# Fitting an antibody around a helical phenylalanine

A phenylalanine on one of the target's helices was the landmark of this site, with hydrophobic side chains from both antibody chains gathered around its ring. The target was a predicted redox protein from Thermoproteaceae, annotated as a regulator of disulfide bond formation, or possibly one domain of it. All structures and binding outcomes here were predictions, with no experimental measurements behind them.

Target sequence: MEVYKTIKISGAHCLSPIELKRAIDEVPVGGILEVLTNDACARDDIPAWCRFTKNQLLSFEEVGDGWMRFLIRRTR

Starting antibody Fv: VH: EVQLVESGAEVKKPGSSVKVSCKASGYTFSSSIIHWVRQAPGQGLEWMGGILTIFDLIYYAQKFQGRVTITADESTSTAYMELSSLRSEDTAVYYCARSHWSRHPAMDVWGQGTTVTVSS VL: QSALTQPASVSGSLGQSVTISCTGTSSDVGGNYGFSWYQQHPGKAPNLMIYEDKRPSGVSNRFSGSKSGNTASLTISGLQAEDEADYYCSSETDTLQQVFGGGTKLTVL

Predicted complex (target, then binder):
């Protein structure tokens, strides 16, 4: 899968849905956003955000040292 | 601290509309879903719909689609539910309840309930 | 749409345990979209008792929940008179709807 844009978020605070929206808006419809984060809230927040905004969660993986990788396809 | 306070009881005639308010305090209004749940006398809980303002999303239960309108005013932290074309079977207690949009999506705070009586 | 199935009533003696079941489908209970139990005393608003297998702060550890496939269970141990109430299960569906069970009246003997 070809990634159009990558964002990396580190810290102890929960990711704002507004930040996800800004990032996904820069991705063309059908394109893929990669999110790399060690924010524990993302485990629940990113899948929920995808569900409510109807963007497609393509994959989730744990990549070591508390970091997670999400691939999200923009559908709208 | 976290509270939902609903408007007072209403007596309505068939065919009219009712609008119930739900004022929230003690939390960030935009990060919660406000649900509307009704309960007719002696009956169970029935979900009517909900609103999540951070994403501009409004959900309606299929049964109420076309008769229910749910809105919110973020500046006053107040949600509203309007039910039109009232019938006697709409006599019920109307609750608002909140859930967090992602982490604890259960209805953990409830309003006190608004009794709506539809009679001729 | 489709209601979740609960027994209409259950009973238990003081100090004993009781289990209330709630059965849905793969599009709700079995889909892991969010599942919860509520207690309601007469004339009062419902109160959240269990979300998935977790208890909210302030809920007695006598209440526990479990879920397997399309069926969830609420277990109340050490029954007390104040546990006599109506209990409702609820699930989110795959279409972002909320559905409730029909409710179970718990009688403490």
């Amino acid at each position: 899968m070809e990634v159009y844009k990558t964002i990396k978020i580190s810290g102890a605070h929960c990711l704002s849905p507004i930040e996800l929206k800004r990032a996904i808006d820069e991705v063309p419809v059908g394109g893929i956003l990669e999110v790399l984060t060690n924010d524990a809230c993302a485990r629940d927040d990113i899948p929920a955000w995808c569900r409510f905004t109807k963007n497609q969660l393509l994959s989730f993986e744990e990549v070591g040292d508390g970091w997670m990788r999400f691939l999200i396809r923009r559908t709208r | 601290e976290v509270q939902l306070v609903e408007s007072g009881a209403e007596v309505k005639k068939p065919g009219s509309s009712v609008k119930v308010s739900c004022k929230a305090s003690g939390y960030t209004f935009s990060s919660s879903i406000i649900h509307w749940v009704r309960q007719a006398p002696g009956q169970g809980l029935e979900w009517m719909g909900g609103i999540l303002t951070i994403f501009d999303l409004i959900y309606y239960a299929q049964k109420f689609q076309g008769r229910v309108t749910i809105t919110a005013d973020e500046s006053t932290s107040t949600a509203y539910m309007e039910l039109s074309s009232l019938r006697s079977e709409d006599t019920a207690v109307y609750y608002c309840a909140r859930s967090h949009w992602s982490r604890h999506p259960a209805m953990d705070v409830w309003g006190q309930g608004t009794t709506v009586t539809v009679s001729s | 749409q489709s209601a979740l199935t609960q027994p209409a009533s259950v009973s238990g003696s003081l100090g004993q345990s009781v289990t209330i079941s709630c059965t849905g489908t793969s599009s709700d209970v079995g889909g892991n979209y969010g599942f919860s139990w509520y207690q309601q005393h007469p004339g009062k608003a419902p109160n959240l008792m269990i979300y998935e297998d977790k208890r909210p702060s302030g809920v007695s550890n006598r209440f526990s929940g479990s879920k397997s496939g399309n069926t969830a269970s609420l277990t109340i141990s050490g029954l007390q008179a104040e546990d006599e109430a109506d209990y409702y299960c609820s699930s989110e569906t795959d279409t972002l709807q909320q559905v409730f069970g029909g409710g179970t009246k718990l009688t403490v003997l």

Residues were numbered sequentially along each chain, and those called heavy or light belonged to the antibody.

In the starting design, the first baseline, target Phe52 lay against heavy Ile33, Leu52, Phe55, Leu57, Tyr59 and Trp101, and light Leu96. Nearby, heavy Ser102 and Arg103 engaged target Asp45, while light Glu92 paired with target Arg51.

## Heavy p.Ser102Tyr and light p.Tyr33Asp

The mutant combining heavy p.Ser102Tyr and light p.Tyr33Asp was predicted to bind worse than the baseline. The serine had hydrogen-bonded to target Asp45, and light Tyr33 had rested against target Arg51. No reliable pose emerged, so crowding near Asp45 and lost packing at Arg51 both remained possible causes.

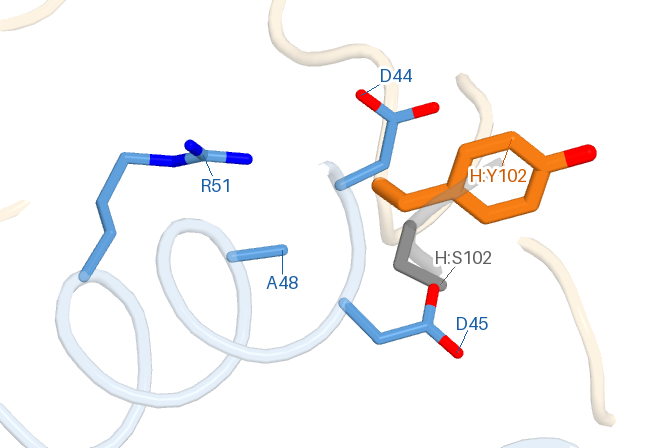
Heavy p.Ser102Tyr, with the old side chain gray, the new one orange, and target Asp44, Asp45, Ala48 and Arg51 blue. Only one of the repeated predictions is pictured each time, with dashes for its possible hydrogen bonds; the text goes by what most predictions agree on, which may be fewer bonds.

## Heavy p.Arg103Ser

Heavy p.Arg103Ser left predicted binding about the same and was not kept. Arginine had touched target Cys41 and formed a salt bridge with Asp45, whereas serine only grazed target Asp44. The bridge apparently added little, as can happen when pairing charges barely repays the cost of removing their water.

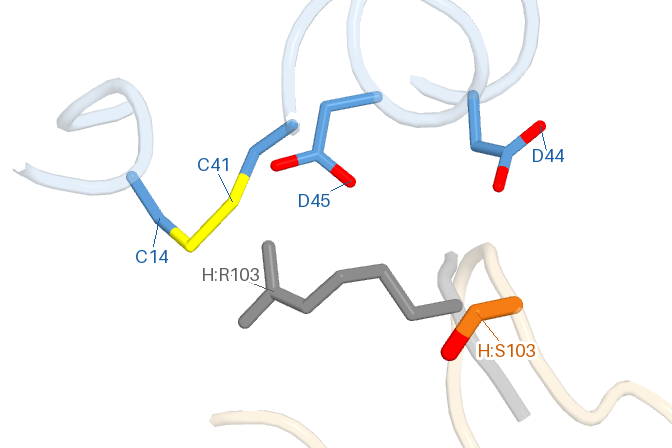
Heavy p.Arg103Ser beside target Cys14, Cys41, Asp44 and Asp45.

## Light p.Leu96Glu

With light p.Leu96Glu, the antibody was predicted to bind about as well as before, and the baseline stood. Leucine's packing against target Arg51 and Phe52 gave way to a salt bridge with target Lys54. One interaction may have roughly paid for the other.

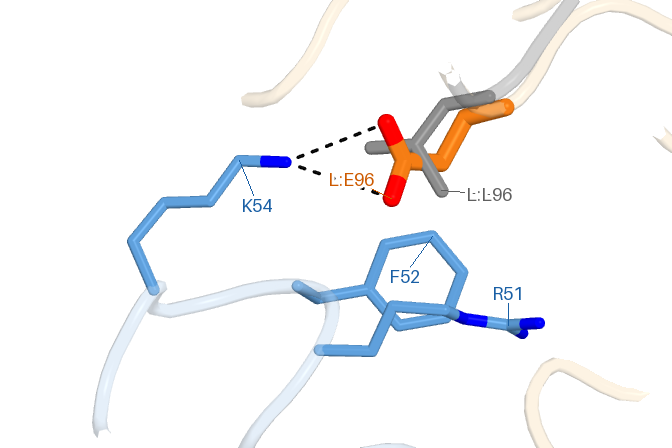
Light p.Leu96Glu with target Arg51, Phe52 and Lys54.

## Heavy p.Ser102Tyr and p.Arg103Tyr

Together, heavy p.Ser102Tyr and p.Arg103Tyr made predicted binding worse. They replaced the hydrogen-bond and salt-bridge partners of target Asp45 with bulky rings, and the complex could not be modelled with confidence. Both mutants carrying heavy Tyr102 had now fared worse, suggesting a need for something small there, although neither isolated that mutation.

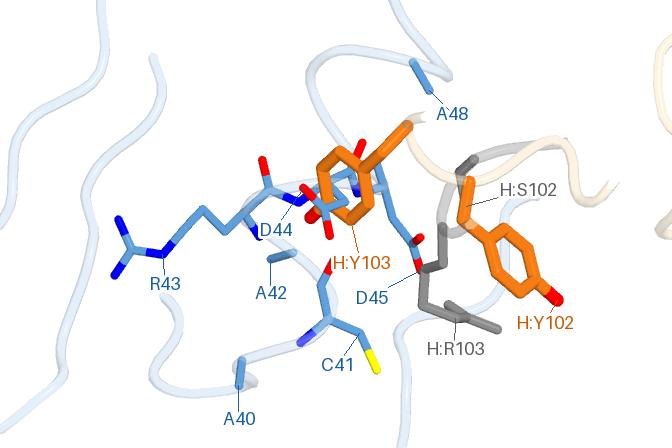
Heavy p.Ser102Tyr and p.Arg103Tyr laid onto the earlier pose, near target Cys41, Asp44, Asp45 and Ala48.

## Heavy p.Leu57Ile and p.Arg103Met

A mutant carrying heavy p.Leu57Ile and p.Arg103Met was predicted to bind worse. The leucine had met target Phe52 and the arginine target Cys41 and Asp45, but their replacements could not be placed reliably. Since the arginine had seemed dispensable, suspicion fell on isoleucine's branch near the backbone, though methionine could have brought its own penalty.

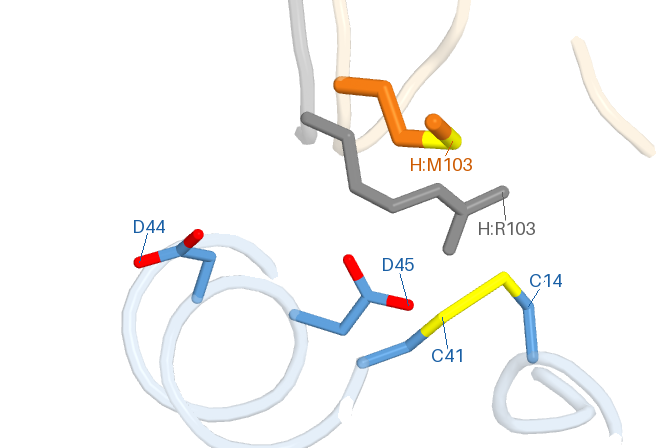
Heavy p.Arg103Met near target Cys14, Cys41, Asp44 and Asp45.

## Light p.Asp94Ala

Predicted binding hardly moved with light p.Asp94Ala, which was not adopted. Aspartate had no consistent target partner, and alanine merely brushed target Arg51. The negative charge therefore seemed unimportant, despite the arginine nearby.

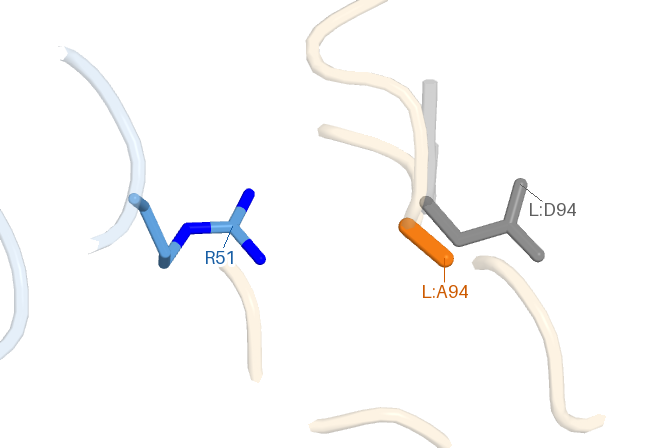
Light p.Asp94Ala and target Arg51.

## Heavy p.Trp101Phe and light p.Asp94Glu

The pairing of heavy p.Trp101Phe with light p.Asp94Glu was predicted to bind much like the baseline, which stayed in place. Phenylalanine preserved tryptophan's contacts with target Pro17, Asp45, Ala48, Trp49 and Phe52, suggesting that a smaller ring could cover this patch. The glutamate just reached target Arg51, and heavy Tyr59 gained a hydrogen bond to the target Phe52 backbone, without evident net benefit.

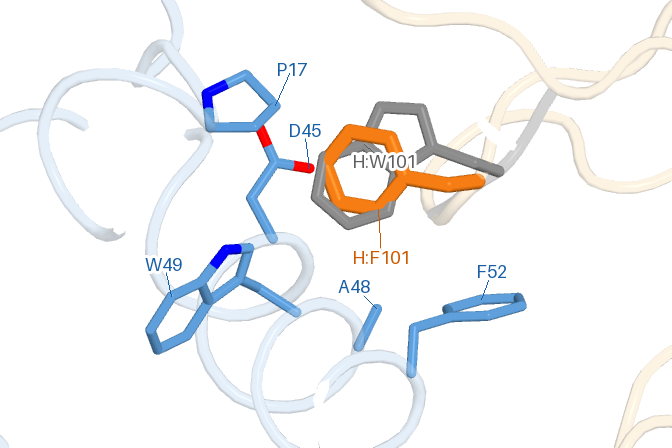
Heavy p.Trp101Phe among target Pro17, Asp45, Ala48, Trp49 and Phe52.

## Heavy p.Leu52Glu and p.Tyr59Arg

Worse binding was predicted for heavy p.Leu52Glu with p.Tyr59Arg. Both original side chains had pressed against target Phe52, and the mutant had no trustworthy pose. Burying charges around a hydrophobic ring was probably costly, though the two effects could not be separated.

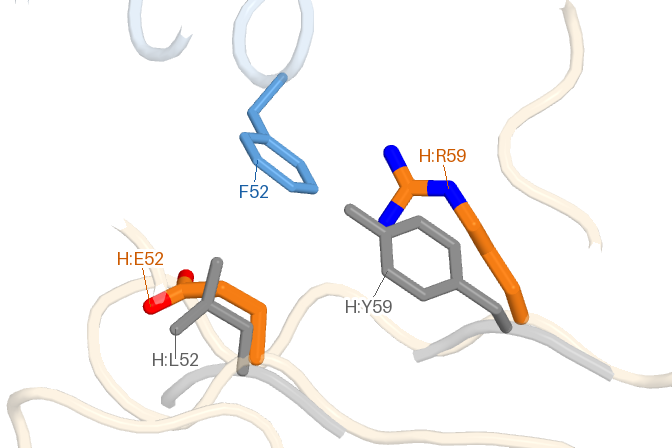
Heavy p.Leu52Glu and p.Tyr59Arg superimposed on the earlier pose, with target Phe52.

## Heavy p.Trp101Tyr

Heavy p.Trp101Tyr made no clear difference to predicted binding, so tryptophan stayed. Tyrosine retained target Ala48 and Phe52 but gave up Pro17, Asp45 and Trp49. An aromatic ring over part of this patch appeared sufficient.

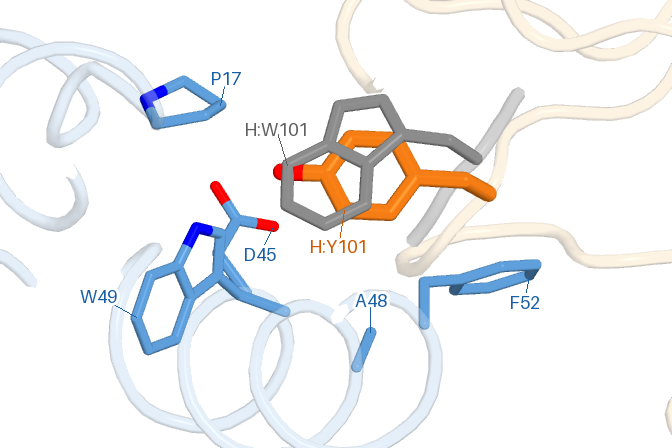
Heavy p.Trp101Tyr with target Pro17, Asp45, Ala48, Trp49 and Phe52.

## Heavy p.Ile54Phe and p.Trp101Val

When heavy p.Ile54Phe accompanied p.Trp101Val, the antibody was predicted to bind worse. Isoleucine had leaned on target Pro17, and tryptophan had stretched from there to target Phe52. The new arrangement was uncertain. Valine may have been too short to replace a ring, or phenylalanine too large beside the proline.

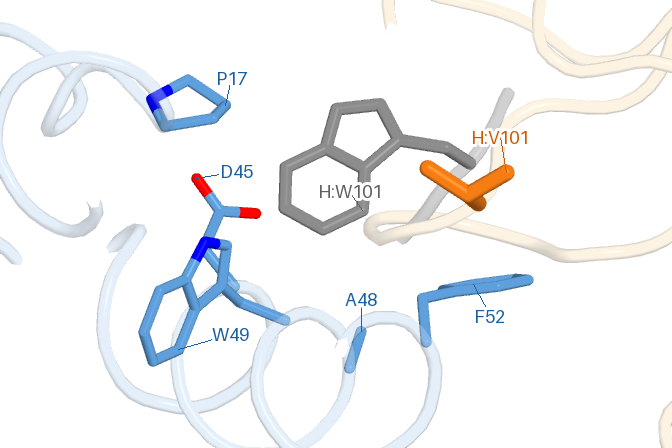
Heavy p.Trp101Val laid onto the earlier pose, with target Pro17, Asp45, Ala48, Trp49 and Phe52.

## Heavy p.Phe55Leu and light p.Leu96Pro

The mutant combining heavy p.Phe55Leu and light p.Leu96Pro was predicted to bind better and became the baseline. Heavy Phe55 had contacted target Pro17, Trp49, Phe52 and Thr53, whereas leucine lay against Pro17, Ile18 and Lys21. Light Pro96 kept its predecessor's contact with target Phe52 but released Arg51.

Elsewhere, heavy Ile54 reached target Ile18, heavy Leu57 met target Thr53, and heavy Tyr59 hydrogen-bonded to the target Phe52 backbone. Leucine may have let its loop settle across both target helices, while proline may have stiffened the light loop. Neither could be credited alone.

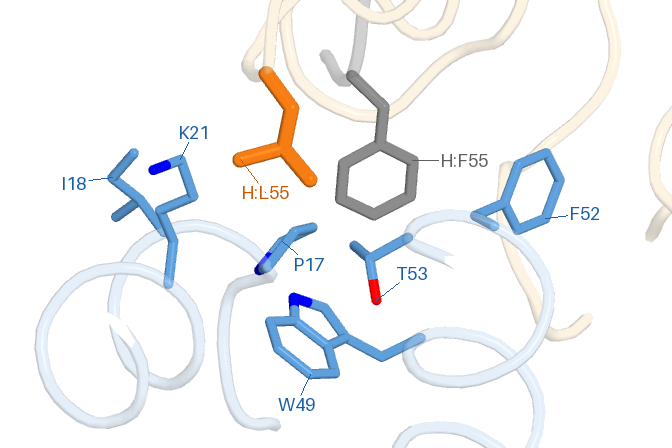
Heavy p.Phe55Leu among target Pro17, Ile18, Lys21, Trp49, Phe52 and Thr53.

## Light p.Tyr33Trp and p.Thr95Leu

Against the new baseline, light p.Tyr33Trp with p.Thr95Leu was predicted to bind worse. Tryptophan packed against target Arg51, which tyrosine had by then only skimmed. Threonine, however, had touched target Arg51 and Phe52 and made a backbone hydrogen bond with Lys54, and leucine kept only Arg51. Heavy Leu55 also lost target Ile18. These losses plausibly outweighed the gains, which included a salt bridge between heavy Arg103 and target Asp44.

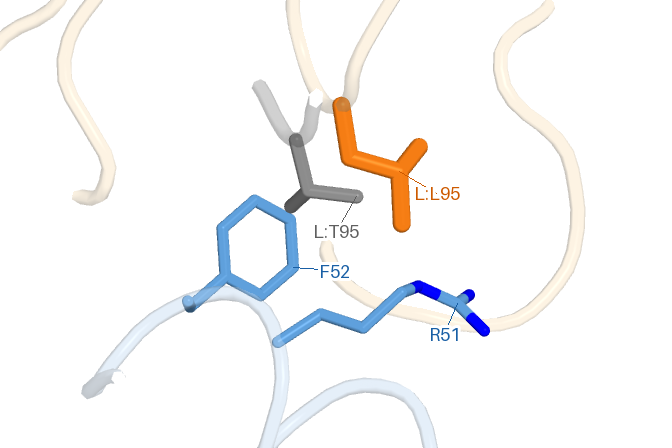
Light p.Thr95Leu beside target Arg51 and Phe52.

## Heavy p.Arg103Ser on the updated baseline

Repeated in this background, heavy p.Arg103Ser was predicted to bind about equally well and was again set aside. Arginine had contacted target Cys14 and Cys41 and bridged to Asp45, while serine found no lasting partner. This reinforced the inference that the bridge was optional.

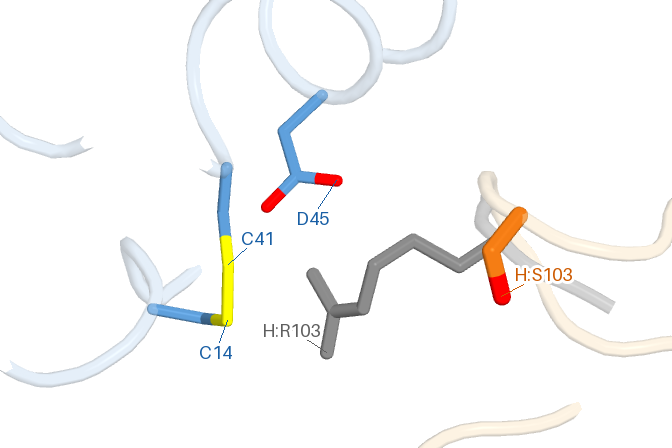
Heavy p.Arg103Ser with target Cys14, Cys41 and Asp45.

## Heavy p.Leu57Ala and light p.Pro56Gln

Heavy p.Leu57Ala plus light p.Pro56Gln worsened predicted binding. Alanine lost leucine's contact with target Thr53, while light position 56 had no stable contact before or after. The missing packing was the simpler explanation, though removing the proline could have acted indirectly.

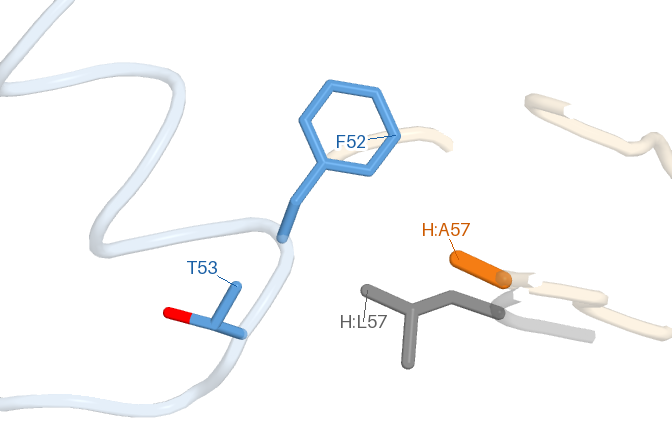
Heavy p.Leu57Ala near target Phe52 and Thr53.

## Heavy p.Leu55Gln and light p.Tyr33Leu

With heavy p.Leu55Gln and light p.Tyr33Leu, the prediction was for worse binding. Heavy Leu55 had covered target Pro17, Ile18 and Lys21, whereas light Tyr33 had scarcely met target Arg51. A polar amide probably suited that largely nonpolar patch poorly, but no dependable pose was available to check this.

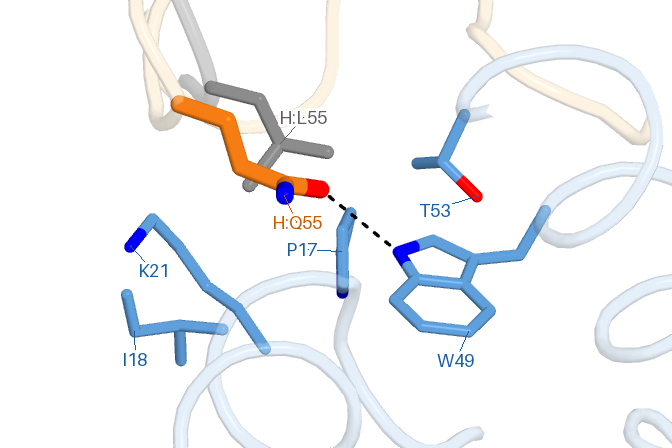
Heavy p.Leu55Gln with target Pro17, Ile18, Lys21, Trp49 and Thr53.

## Heavy p.Ile33Val

The heavy p.Ile33Val mutant was predicted to bind far better and became the baseline. Valine touched target Phe52 as isoleucine had, and heavy Trp101 regained the contact with that ring seen in the starting design. Trimming a single carbon may have let the neighbouring side chains close in more snugly, although the contacts only partly explained so large a gain.

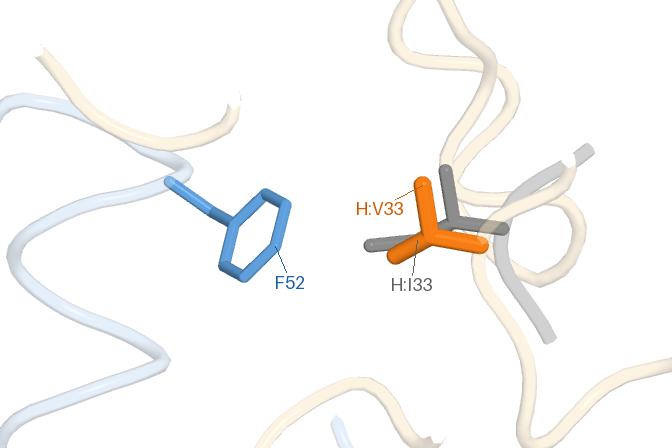
Heavy p.Ile33Val beside target Phe52.

## Heavy p.Asp108Gly and light p.Asn32Gly

Adding heavy p.Asp108Gly and light p.Asn32Gly gave better predicted binding, and both were kept. Neither position consistently touched the target before or after, so the contacts did not explain the result. Glycine's backbone freedom might have eased one or both loops into a favorable shape.

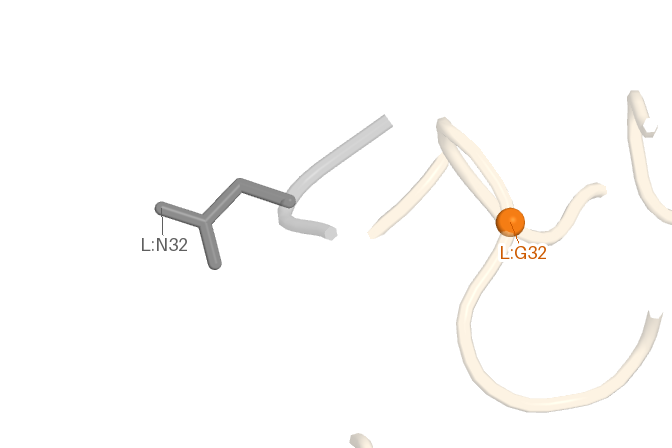
Light p.Asn32Gly, with the old binder laid onto the new pose and no target residue close enough to draw.

## The resulting design

That mutant was the best overall and was predicted to bind far better than the start, with a confidently modelled interface. It carried heavy p.Ile33Val, p.Phe55Leu and p.Asp108Gly, and light p.Asn32Gly and p.Leu96Pro.

Final antibody Fv: VH: EVQLVESGAEVKKPGSSVKVSCKASGYTFSSSVIHWVRQAPGQGLEWMGGILTILDLIYYAQKFQGRVTITADESTSTAYMELSSLRSEDTAVYYCARSHWSRHPAMGVWGQGTTVTVSS VL: QSALTQPASVSGSLGQSVTISCTGTSSDVGGGYGFSWYQQHPGKAPNLMIYEDKRPSGVSNRFSGSKSGNTASLTISGLQAEDEADYYCSSETDTPQQVFGGGTKLTVL

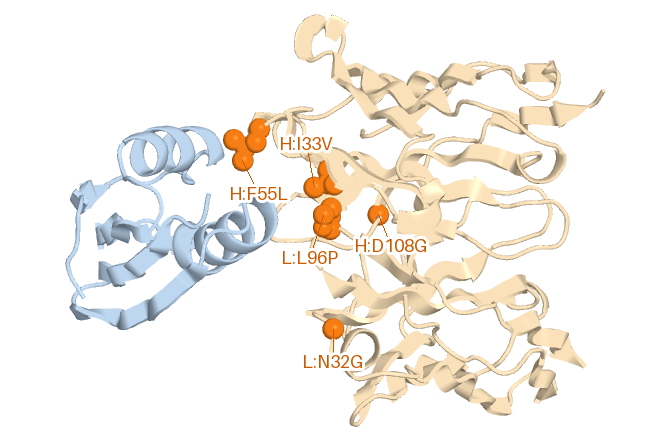
The whole final complex, with the target pale blue, the binder pale orange and side chains that differ from the start as orange spheres.

## What this target wanted from a binder

The predictions favored a snug, uncharged pocket for target Phe52, formed by heavy Val33, Leu52, Tyr59 and Trp101 with light Thr95 and Pro96. Valine at heavy 33 was the only gain traced to a single mutation, while heavy 101 tolerated other aromatic rings. Alongside the pocket, the preferred design used aliphatic side chains: heavy Ile54 and Leu55 against target Pro17 and Ile18, and heavy Leu57 against target Thr53.

Its hydrogen bonds joined heavy Tyr59 to the target Phe52 backbone, the small heavy Ser102 to target Asp45, and light Thr95 to target Arg51 and Lys54. The salt bridge from heavy Arg103 appeared expendable, and glycines at heavy 108 and light 32 were favored as a pair.

The warnings all came from double mutants and were therefore less certain. The predictions argued against charges at heavy 52 and 59, extra bulk at heavy 54, heavy 102 or light 95, a polar residue at heavy 55, a shortened or rebranched side chain at heavy 57, and losing the ring at heavy 101.